# Side-chain replacements in a nanobody directed at a DUF86 protein

The target was a DUF86 domain-containing protein from Actinomycetes: MPGPCMRREFLILSELRDAAIAARDLVGDLSAPDINADPMRRAALLWQFTVLGEAANQIPDGIRDANPQIPWRAASRMRNRIVHGYWDIDVETLVATAADDLPAMIAELEALIGQFT

The starting nanobody, numbered sequentially along its chain, was: QVQLVESGGGLVQAGGSLRLSCAASGFTFSINKMRWYRQAPGKEREWVAAISSDGGKTYYADSVKGRFTISRDNAKNTVYLQMNSLKPEDTAVYYCNVLVKEAPFIRERYWGQGTQVTVSA

Modelled complex:
């Protein structure tokens, strides 16, 4: 039997999933004021959303079109807002996204990654 | 569409009290966290207080802790700010605020028109 697929798409999807998990965990039960009071955690959260959005942008159109339930474009747009508007970042939006949206996205990503194995 | 309408502002002497109200419509109030901000002349808008969707958790800026109380009535789609022991430093336009989810990764922040609170010495 051939080993696991090590295609570029599998690696990018794994990076995307891992960034989503990290962003969710950085927020945990914390509020936006808690994140803003912790500059190192805030910077790490911004970085993970940047990685997440960049990875989403690199996924081939075929995979993205077959999985419209994953918010590929919205994740990429959020990364663009962070990169181009760093001093105007709405941390509360990031915290809400991590708490409310990432759990479902992680589950969808894990199901999709499972198809490669 | 989303509307937030503040009321209850006015002129009051230092040490006095005011109760602000924010009537909300155009979104599902009962599932959304609500917030109060204020903006004093010549200063940036600053967060004052927040309340969870069910009212079970409240949060305050250090400058107002022990003096201000946020509450909500989900049956009336209204959030309140009880302001006691007012100081001249509390003079500002007070805004209520909501961050409404439009889609995954997409939130929109909405502001009311504000209500003026003026605290005389």
């Amino acid at each position: 039997m051939p080993g696991p697929c090590m295609r570029r798409e599998f690696l990018i999807l794994s990076e995307l999933r891992d960034a989503a998990i990290a962003a969710r965990d950085l927020v945990g039960d914390l509020s936006a004021p808690d994140i803003n009071a912790d500059p190192m955690r805030r910077a790490a959260l911004l970085w993970q959303f940047t990685v997440l959005g960049e990875a989403a942008n690199q996924i081939p159109d075929g995979i993205r079109d077959a999985n419209p339930q994953i918010p590929w474009r919205a994740a990429s747009r959020m990364r663009n807002r962070i990169v181009h508007g760093y001093w105007d970042i709405d941390v509360e939006t990031l915290v809400a996204t991590a708490a409310d949206d990432l759990p479902a996205m992680i589950a969808e990503l894990e199901a999709l990654i499972g198809q490669f194995t | 569409q989303v509307q937030l309408v503040e009321s209850g502002g006015g002129l009051v002497q230092a040490g006095g009290s005011l109760r602000l109200s924010c009537a909300a419509s155009g979104f599902t109030f009962s599932i959304n966290k609500m917030r109060w901000y204020r903006q004093a002349p010549g200063k940036e808008r600053e967060w004052v207080a927040a309340i969870s969707s069910d009212g079970g958790k409240t949060y305050y800026a250090d400058s107002v802790k022990g003096r201000f109380t946020i509450s909500r009535d989900n049956a009336k789609n209204t959030v309140y700010l009880q302001m006691n022991s007012l100081k001249p430093e509390d003079t500002a336009v007070y805004y209520c605020n909501v961050l409404v989810k439009e889609a995954p990764f997409i939130r929109e922040r909405y502001w009311g028109q504000g209500t003026q609170v003026t605290v005389s010495a």

All structures described here were predicted, and all binding outcomes were computed from their interfaces rather than measured.

## The CDR3 tip and the acidic patch

The first design, p.Phe105Tyr + p.Ile106Val, altered the nanobody's third binding loop, CDR3. Phe105 had occupied a largely hydrophobic target pocket that included Leu52, Pro71, Ala75, Met78, Leu102 and Met105, while Ile106 had rested on target Ala74. Under these replacements, predicted affinity fell sharply, and the starting sequence remained the working design. No reliable binding arrangement emerged. The tyrosine hydroxyl may have been costly to bury, although its effect could not be separated from that of the valine.

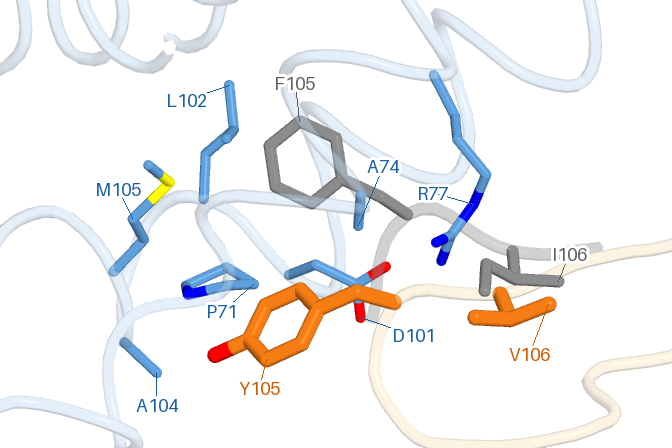
The p.Phe105Tyr + p.Ile106Val replacements near target Pro71, Ala74, Asp101 and Met105, with old side chains gray, new ones orange and target residues blue. Dashes in these pictures mark polar contacts in a single prediction; only those that persist from model to model count as bonds in the text.

In p.Pro104Arg, a long, charged side chain replaced a proline that had lain against target Pro71. This made no appreciable difference to predicted complex formation and was not retained. Arginine kept the Pro71 contact, hydrogen-bonded to the backbone of target Gln69 and formed a salt bridge with target Glu108, while nanobody Phe105 lost contact with target Phe49. The gains may have been offset by that loss or by a looser loop.

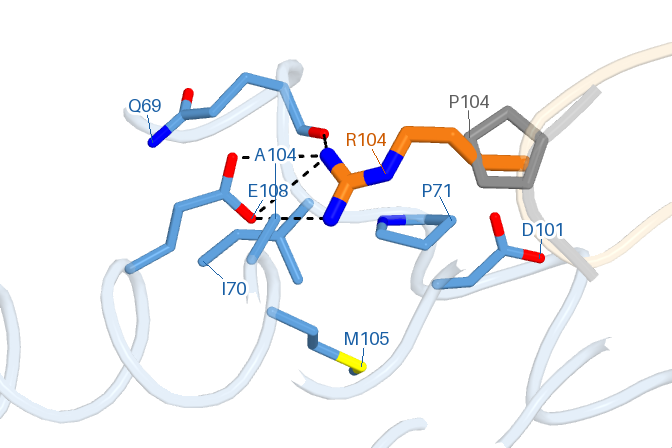
The p.Pro104Arg replacement beside target Gln69, Pro71 and Glu108.

The design p.Arg35Gly + p.Arg109His changed residues facing an acidic patch on the target, where Arg35 of CDR1 had formed a salt bridge with Glu92, and Arg109 with Asp90 and Glu92. Its predicted affinity came out ahead, and it became the working design. Gly35 made no stable target contact, whereas His109 hydrogen-bonded to Asp90 and leaned on Glu92. A compact hydrogen-bonding group may have suited the patch better than flexible arginines, but neither replacement could be credited alone.

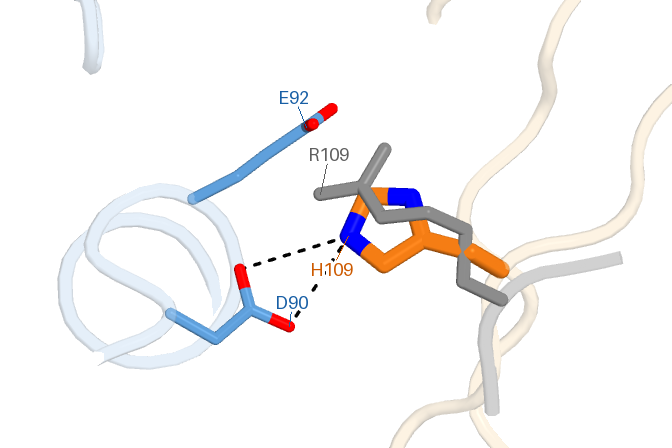
The p.Arg109His replacement beside target Asp90 and Glu92.

Next, p.Pro104Gly removed the proline ring that met target Pro71. Modelled affinity dropped steeply, and proline was kept. Glycine only grazed target Ala74 and Asp101. Nanobody Phe105 lost its contact with target Leu52 and its backbone hydrogen bond to Asp101, and nanobody Arg107 lost its salt bridge to target Asp100. Since arginine had been tolerated here, the likely cause was glycine's flexibility or lack of a side chain, rather than a strict need for proline.

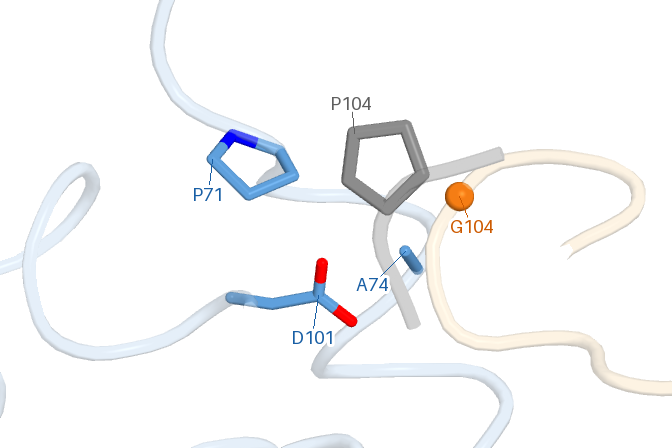
The p.Pro104Gly replacement with target Pro71, Ala74 and Asp101.

## CDR2 and the flanks of CDR3

In CDR2, p.Tyr59Leu replaced a tyrosine that had sat against target Ser31. Computed binding was essentially unchanged, and tyrosine stayed. Leucine only brushed Ser31, suggesting that close packing there contributed little.

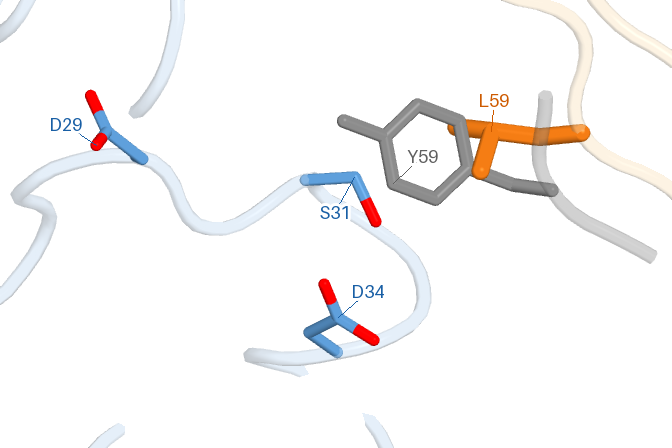
The p.Tyr59Leu replacement near target Asp29, Ser31 and Asp34.

At the base of CDR3, p.Asn97Ser shortened a residue in marginal contact with target Glu92. This variant fell behind the working design in predicted affinity and was dropped. Serine had no lasting contact with the target. So small a change in contacts hardly explained the result, though asparagine may have helped to support the loop.

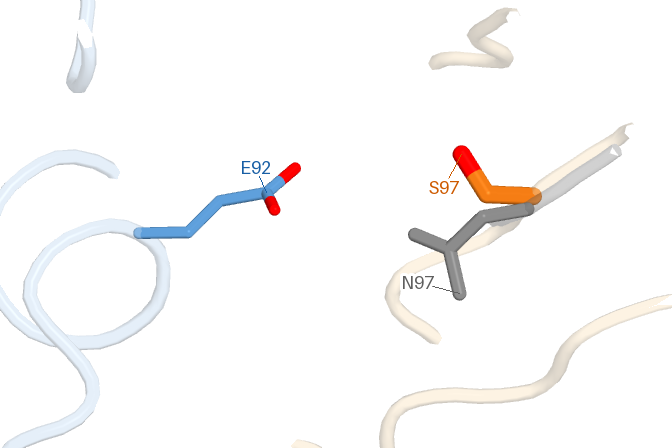
The p.Asn97Ser replacement near target Glu92.

The design p.Arg107Tyr exchanged an arginine that had touched target Ala96 and formed salt bridges with target Asp100 and Asp101. Predicted affinity rose, and the replacement was carried forward. Tyrosine lay along Thr93, Ala96 and Thr97 of the target helix and hydrogen-bonded to Asp101 and the backbone of Ala96. Its ring probably covered the helix more effectively while preserving polar contacts, outweighing salt bridges that had to compete with water.

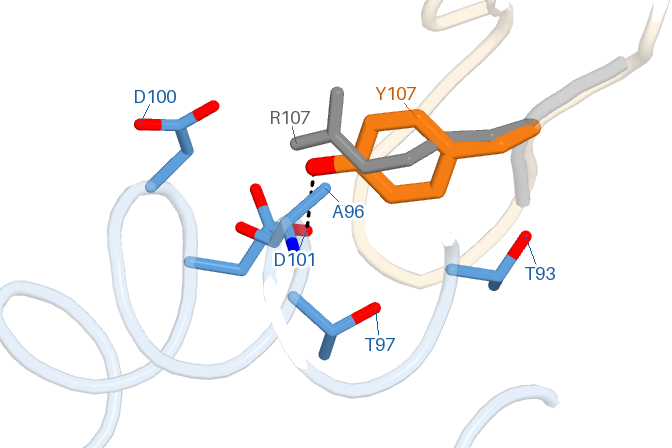
The p.Arg107Tyr replacement with target Thr93, Ala96, Thr97, Asp100 and Asp101.

With p.Ala103Gln, a larger polar residue entered a position that had no persistent target contact. The expected effect on complex formation was negligible, and alanine was retained. Glutamine likewise found no stable partner, presumably remaining in solvent, although nanobody Ile106 picked up a contact with target Ala74.

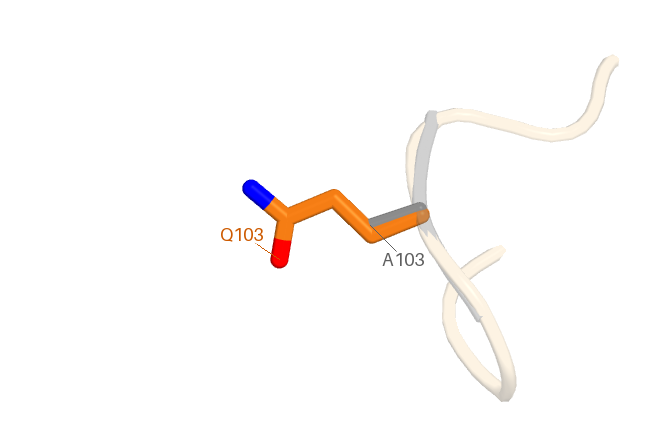
The p.Ala103Gln replacement, with no target residue close enough to be drawn.

## The hydrophobic pocket and the Asp90 loop

The design p.Phe105Pro + p.Tyr107Gln changed both the phenylalanine in the pocket and the tyrosine along the target helix. Its predicted affinity came out far behind that of the working design, and it was discarded. The nanobody could not be placed on the target with confidence. Loss of aromatic packing was a plausible cause, as was backbone distortion by proline, but the individual contributions were unresolved.

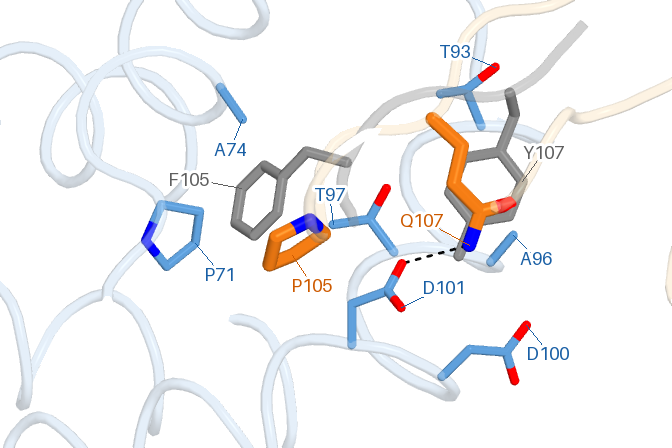
The p.Phe105Pro + p.Tyr107Gln replacements near target Pro71, Ala74, Ala96, Thr97 and Asp101.

In p.His109Glu, an acidic residue replaced the histidine that had hydrogen-bonded to target Asp90 and touched target Glu92. Computed affinity went down greatly, so histidine was kept. No dependable complex was obtained. Glutamate would normally be unable to donate a hydrogen bond to Asp90, and the acidic patch probably repelled it as well.

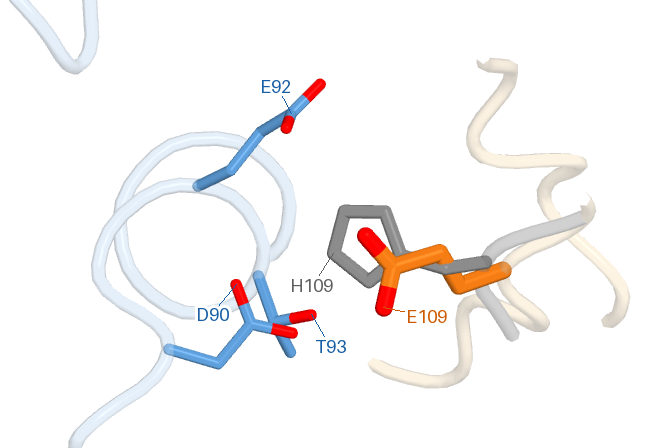
The p.His109Glu variant laid onto the earlier design's pose, beside target Asp90, Glu92 and Thr93.

The design p.His109Ile put a nonpolar side chain in place of the same histidine at Asp90 and Glu92. The consequence was a large loss in predicted binding, and the working design stood. Isoleucine touched target Asp90 without hydrogen-bonding to it, while nanobody Pro104 and Ile106 gained contacts with target Asp101 and Ala74, respectively. Packing alone apparently could not substitute for the polar interaction.

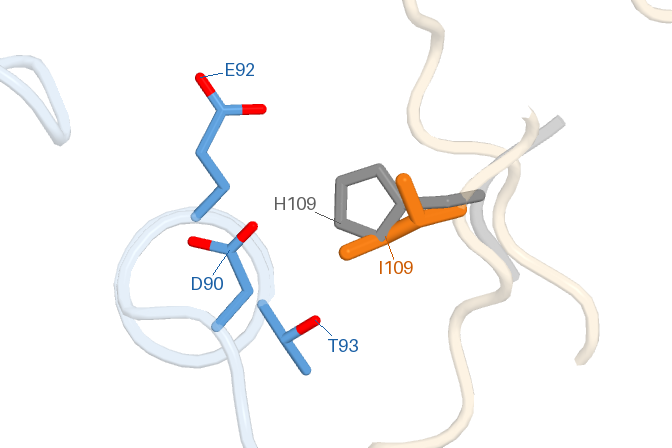
The p.His109Ile replacement beside target Asp90, Glu92 and Thr93.

In p.Phe105Gln, a polar amide replaced the ring that filled the target pocket. The variant trailed the working design in modelled affinity and was set aside. Glutamine still touched target Pro71, Thr97 and Asp101 and kept the backbone hydrogen bond, but no longer reached Leu52, Ala74, Ala75, Met78, Leu102 or Met105. The loss of this hydrophobic packing was the likely cause.

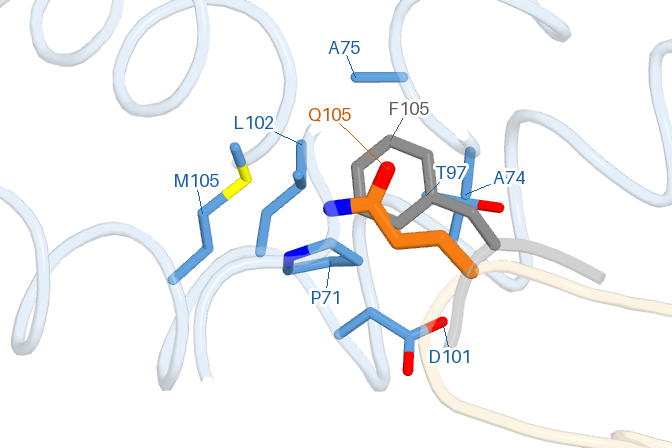
The p.Phe105Gln replacement among target Pro71, Ala74, Thr97, Asp101 and Met105.

The design p.Phe105Leu exchanged the same pocket-filling ring for an aliphatic side chain. Predicted affinity held steady, and phenylalanine stayed. Leucine missed target Leu52 and Leu102 but preserved the other contacts, including Ala75, Met78 and Met105, and nanobody Ile106 gained contact with target Ala74. The pocket thus seemed to need hydrophobic bulk more than aromaticity.

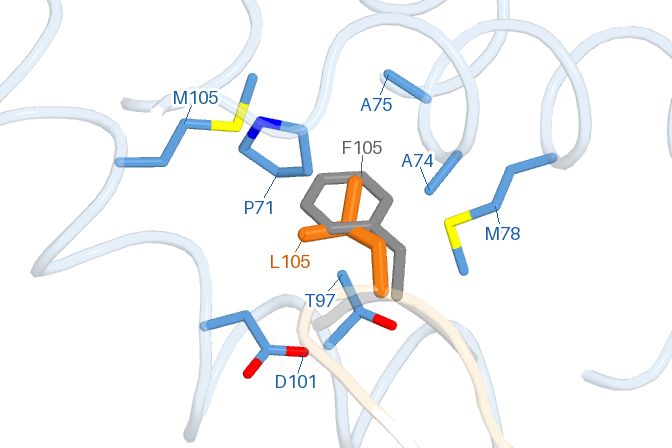
The p.Phe105Leu replacement among target Pro71, Ala75, Met78 and Met105.

## The CDR2 edge and the body of CDR3

With p.Tyr59Ile, a branched side chain replaced the tyrosine at target Ser31. There was little difference in predicted complex formation, and the replacement was not adopted. Isoleucine settled against target Pro33 instead, and nanobody Ile106 again met target Ala74. As with leucine, this edge appeared to tolerate different packing.

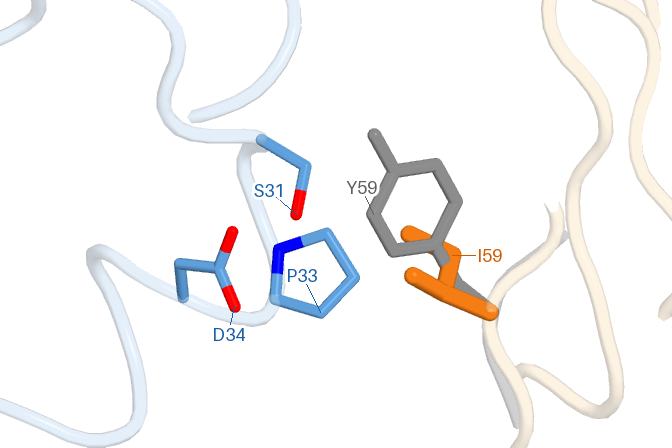
The p.Tyr59Ile replacement near target Ser31, Pro33 and Asp34.

The design p.Val100Leu enlarged a CDR3 residue that had no stable target contact. It came out ahead in predicted affinity and became the working design. Leucine did not engage the target either, but a hydrogen bond appeared between nanobody Lys33 and target Ser31. Direct contacts did not explain the gain, which may have arisen from a change in how the loops packed together.

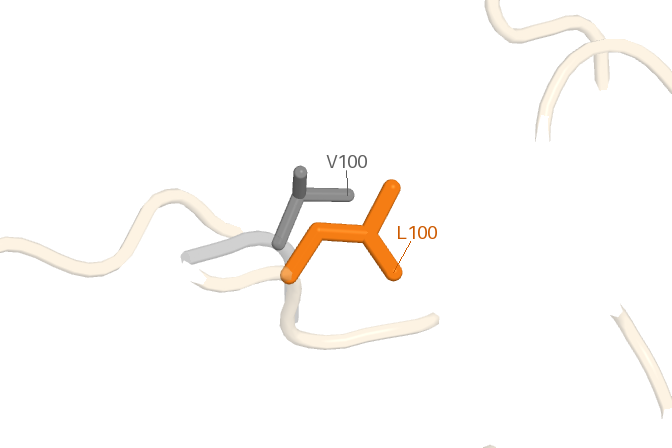
The p.Val100Leu replacement, with no target residue near enough to be shown.

In p.His109Gly, the side chain that hydrogen-bonded to target Asp90 was removed altogether. Modelled affinity fell steeply, and histidine was retained. Glycine made no lasting contact, nanobody Lys33 lost its bond to target Ser31, and nanobody Tyr59 lost its packing against target Pro33 and its bond to target Asp34. Together with the glutamate and isoleucine variants, this suggested that a polar link to Asp90 helped to anchor the nanobody.

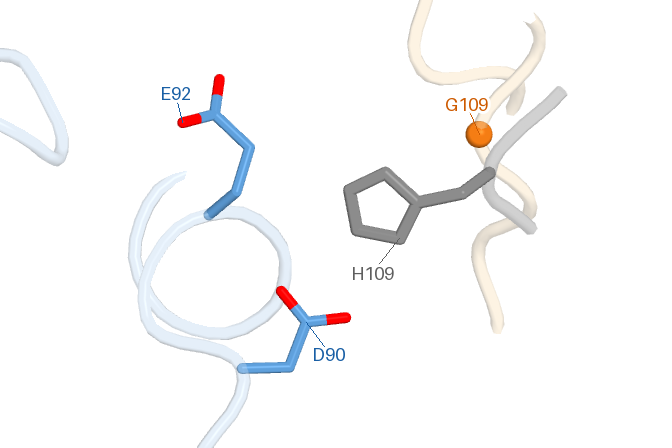
The p.His109Gly replacement beside target Asp90 and Glu92.

The design p.Lys57Arg + p.Leu99His altered a CDR2 lysine that had skimmed target Asp29 and a CDR3 leucine that had rested on target Glu92. It brought a large loss in computed binding and was rejected. Arg57 remained in marginal contact, His99 touched Glu92 and hydrogen-bonded to target Thr93, and the bond from nanobody Lys33 to target Ser31 disappeared. Histidine may have fitted poorly, but the contacts did not account for so large a loss, and neither replacement was tested alone.

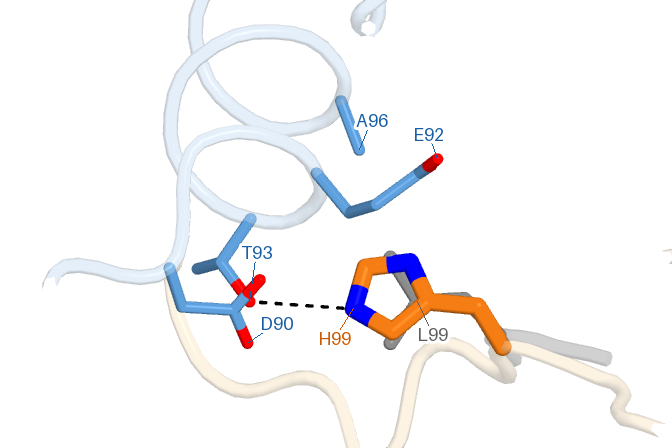
The p.Leu99His replacement with target Asp90, Glu92, Thr93 and Ala96.

In p.Phe105Val, a short, branched residue replaced the ring that spanned the target pocket. Predicted affinity came out below that of the working design, which was kept. Valine preserved the backbone hydrogen bond to target Asp101 but fell short of Leu52, Ala75, Leu102 and Met105, and nanobody Lys33 lost its bond to target Ser31. Although hydrophobic like leucine, valine was probably too small to fill the pocket.

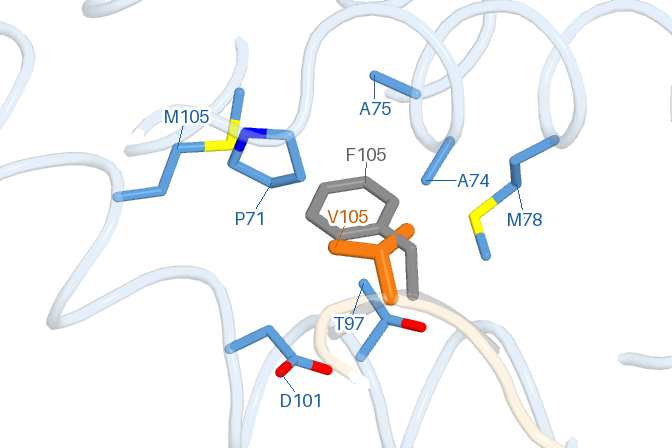
The p.Phe105Val replacement among target Pro71, Ala75, Met78, Asp101 and Met105.

## The interface as a whole

The best design carried p.Arg35Gly + p.Val100Leu + p.Arg107Tyr + p.Arg109His. It gave a confidently modelled interface and was predicted to bind far better than the starting nanobody.

Its sequence was: QVQLVESGGGLVQAGGSLRLSCAASGFTFSINKMGWYRQAPGKEREWVAAISSDGGKTYYADSVKGRFTISRDNAKNTVYLQMNSLKPEDTAVYYCNVLLKEAPFIYEHYWGQGTQVTVSA

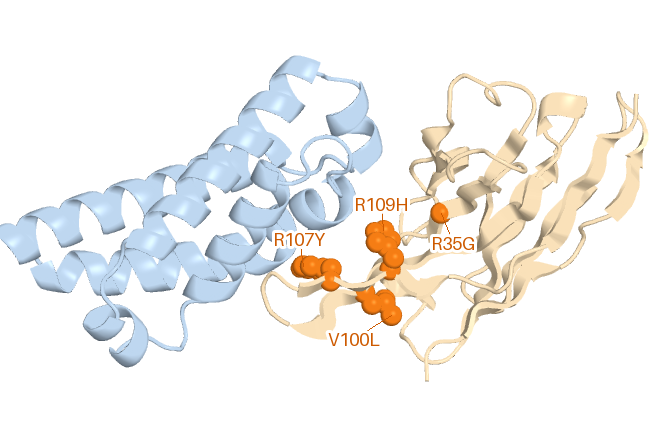
The whole final complex, with the target pale blue, the nanobody pale orange and the side chains that differ from the start as orange spheres.

The predictions favored an interface carried mainly by nanobody positions 105, 107 and 109. Position 105 called for a large hydrophobic residue, phenylalanine or leucine, reaching target Ala75, Met78 and Met105. At 107, tyrosine was preferred to arginine, combining packing along the target helix with hydrogen bonds. At 109, the models favored a side chain able to donate a hydrogen bond to target Asp90, with histidine, introduced alongside Gly35, present in the best design. Leucine at nanobody position 100 appeared to help indirectly, while positions 59 and 103 tolerated the replacements tried.

The predictions argued against glycine at 104, a small or polar residue at 105, and glutamate, isoleucine or glycine at 109. They also favored keeping nanobody Asn97 and the pair Lys57 and Leu99. Overall, a filled pocket, a covered helix and a polar link to Asp90 served predicted binding better than additional salt bridges did.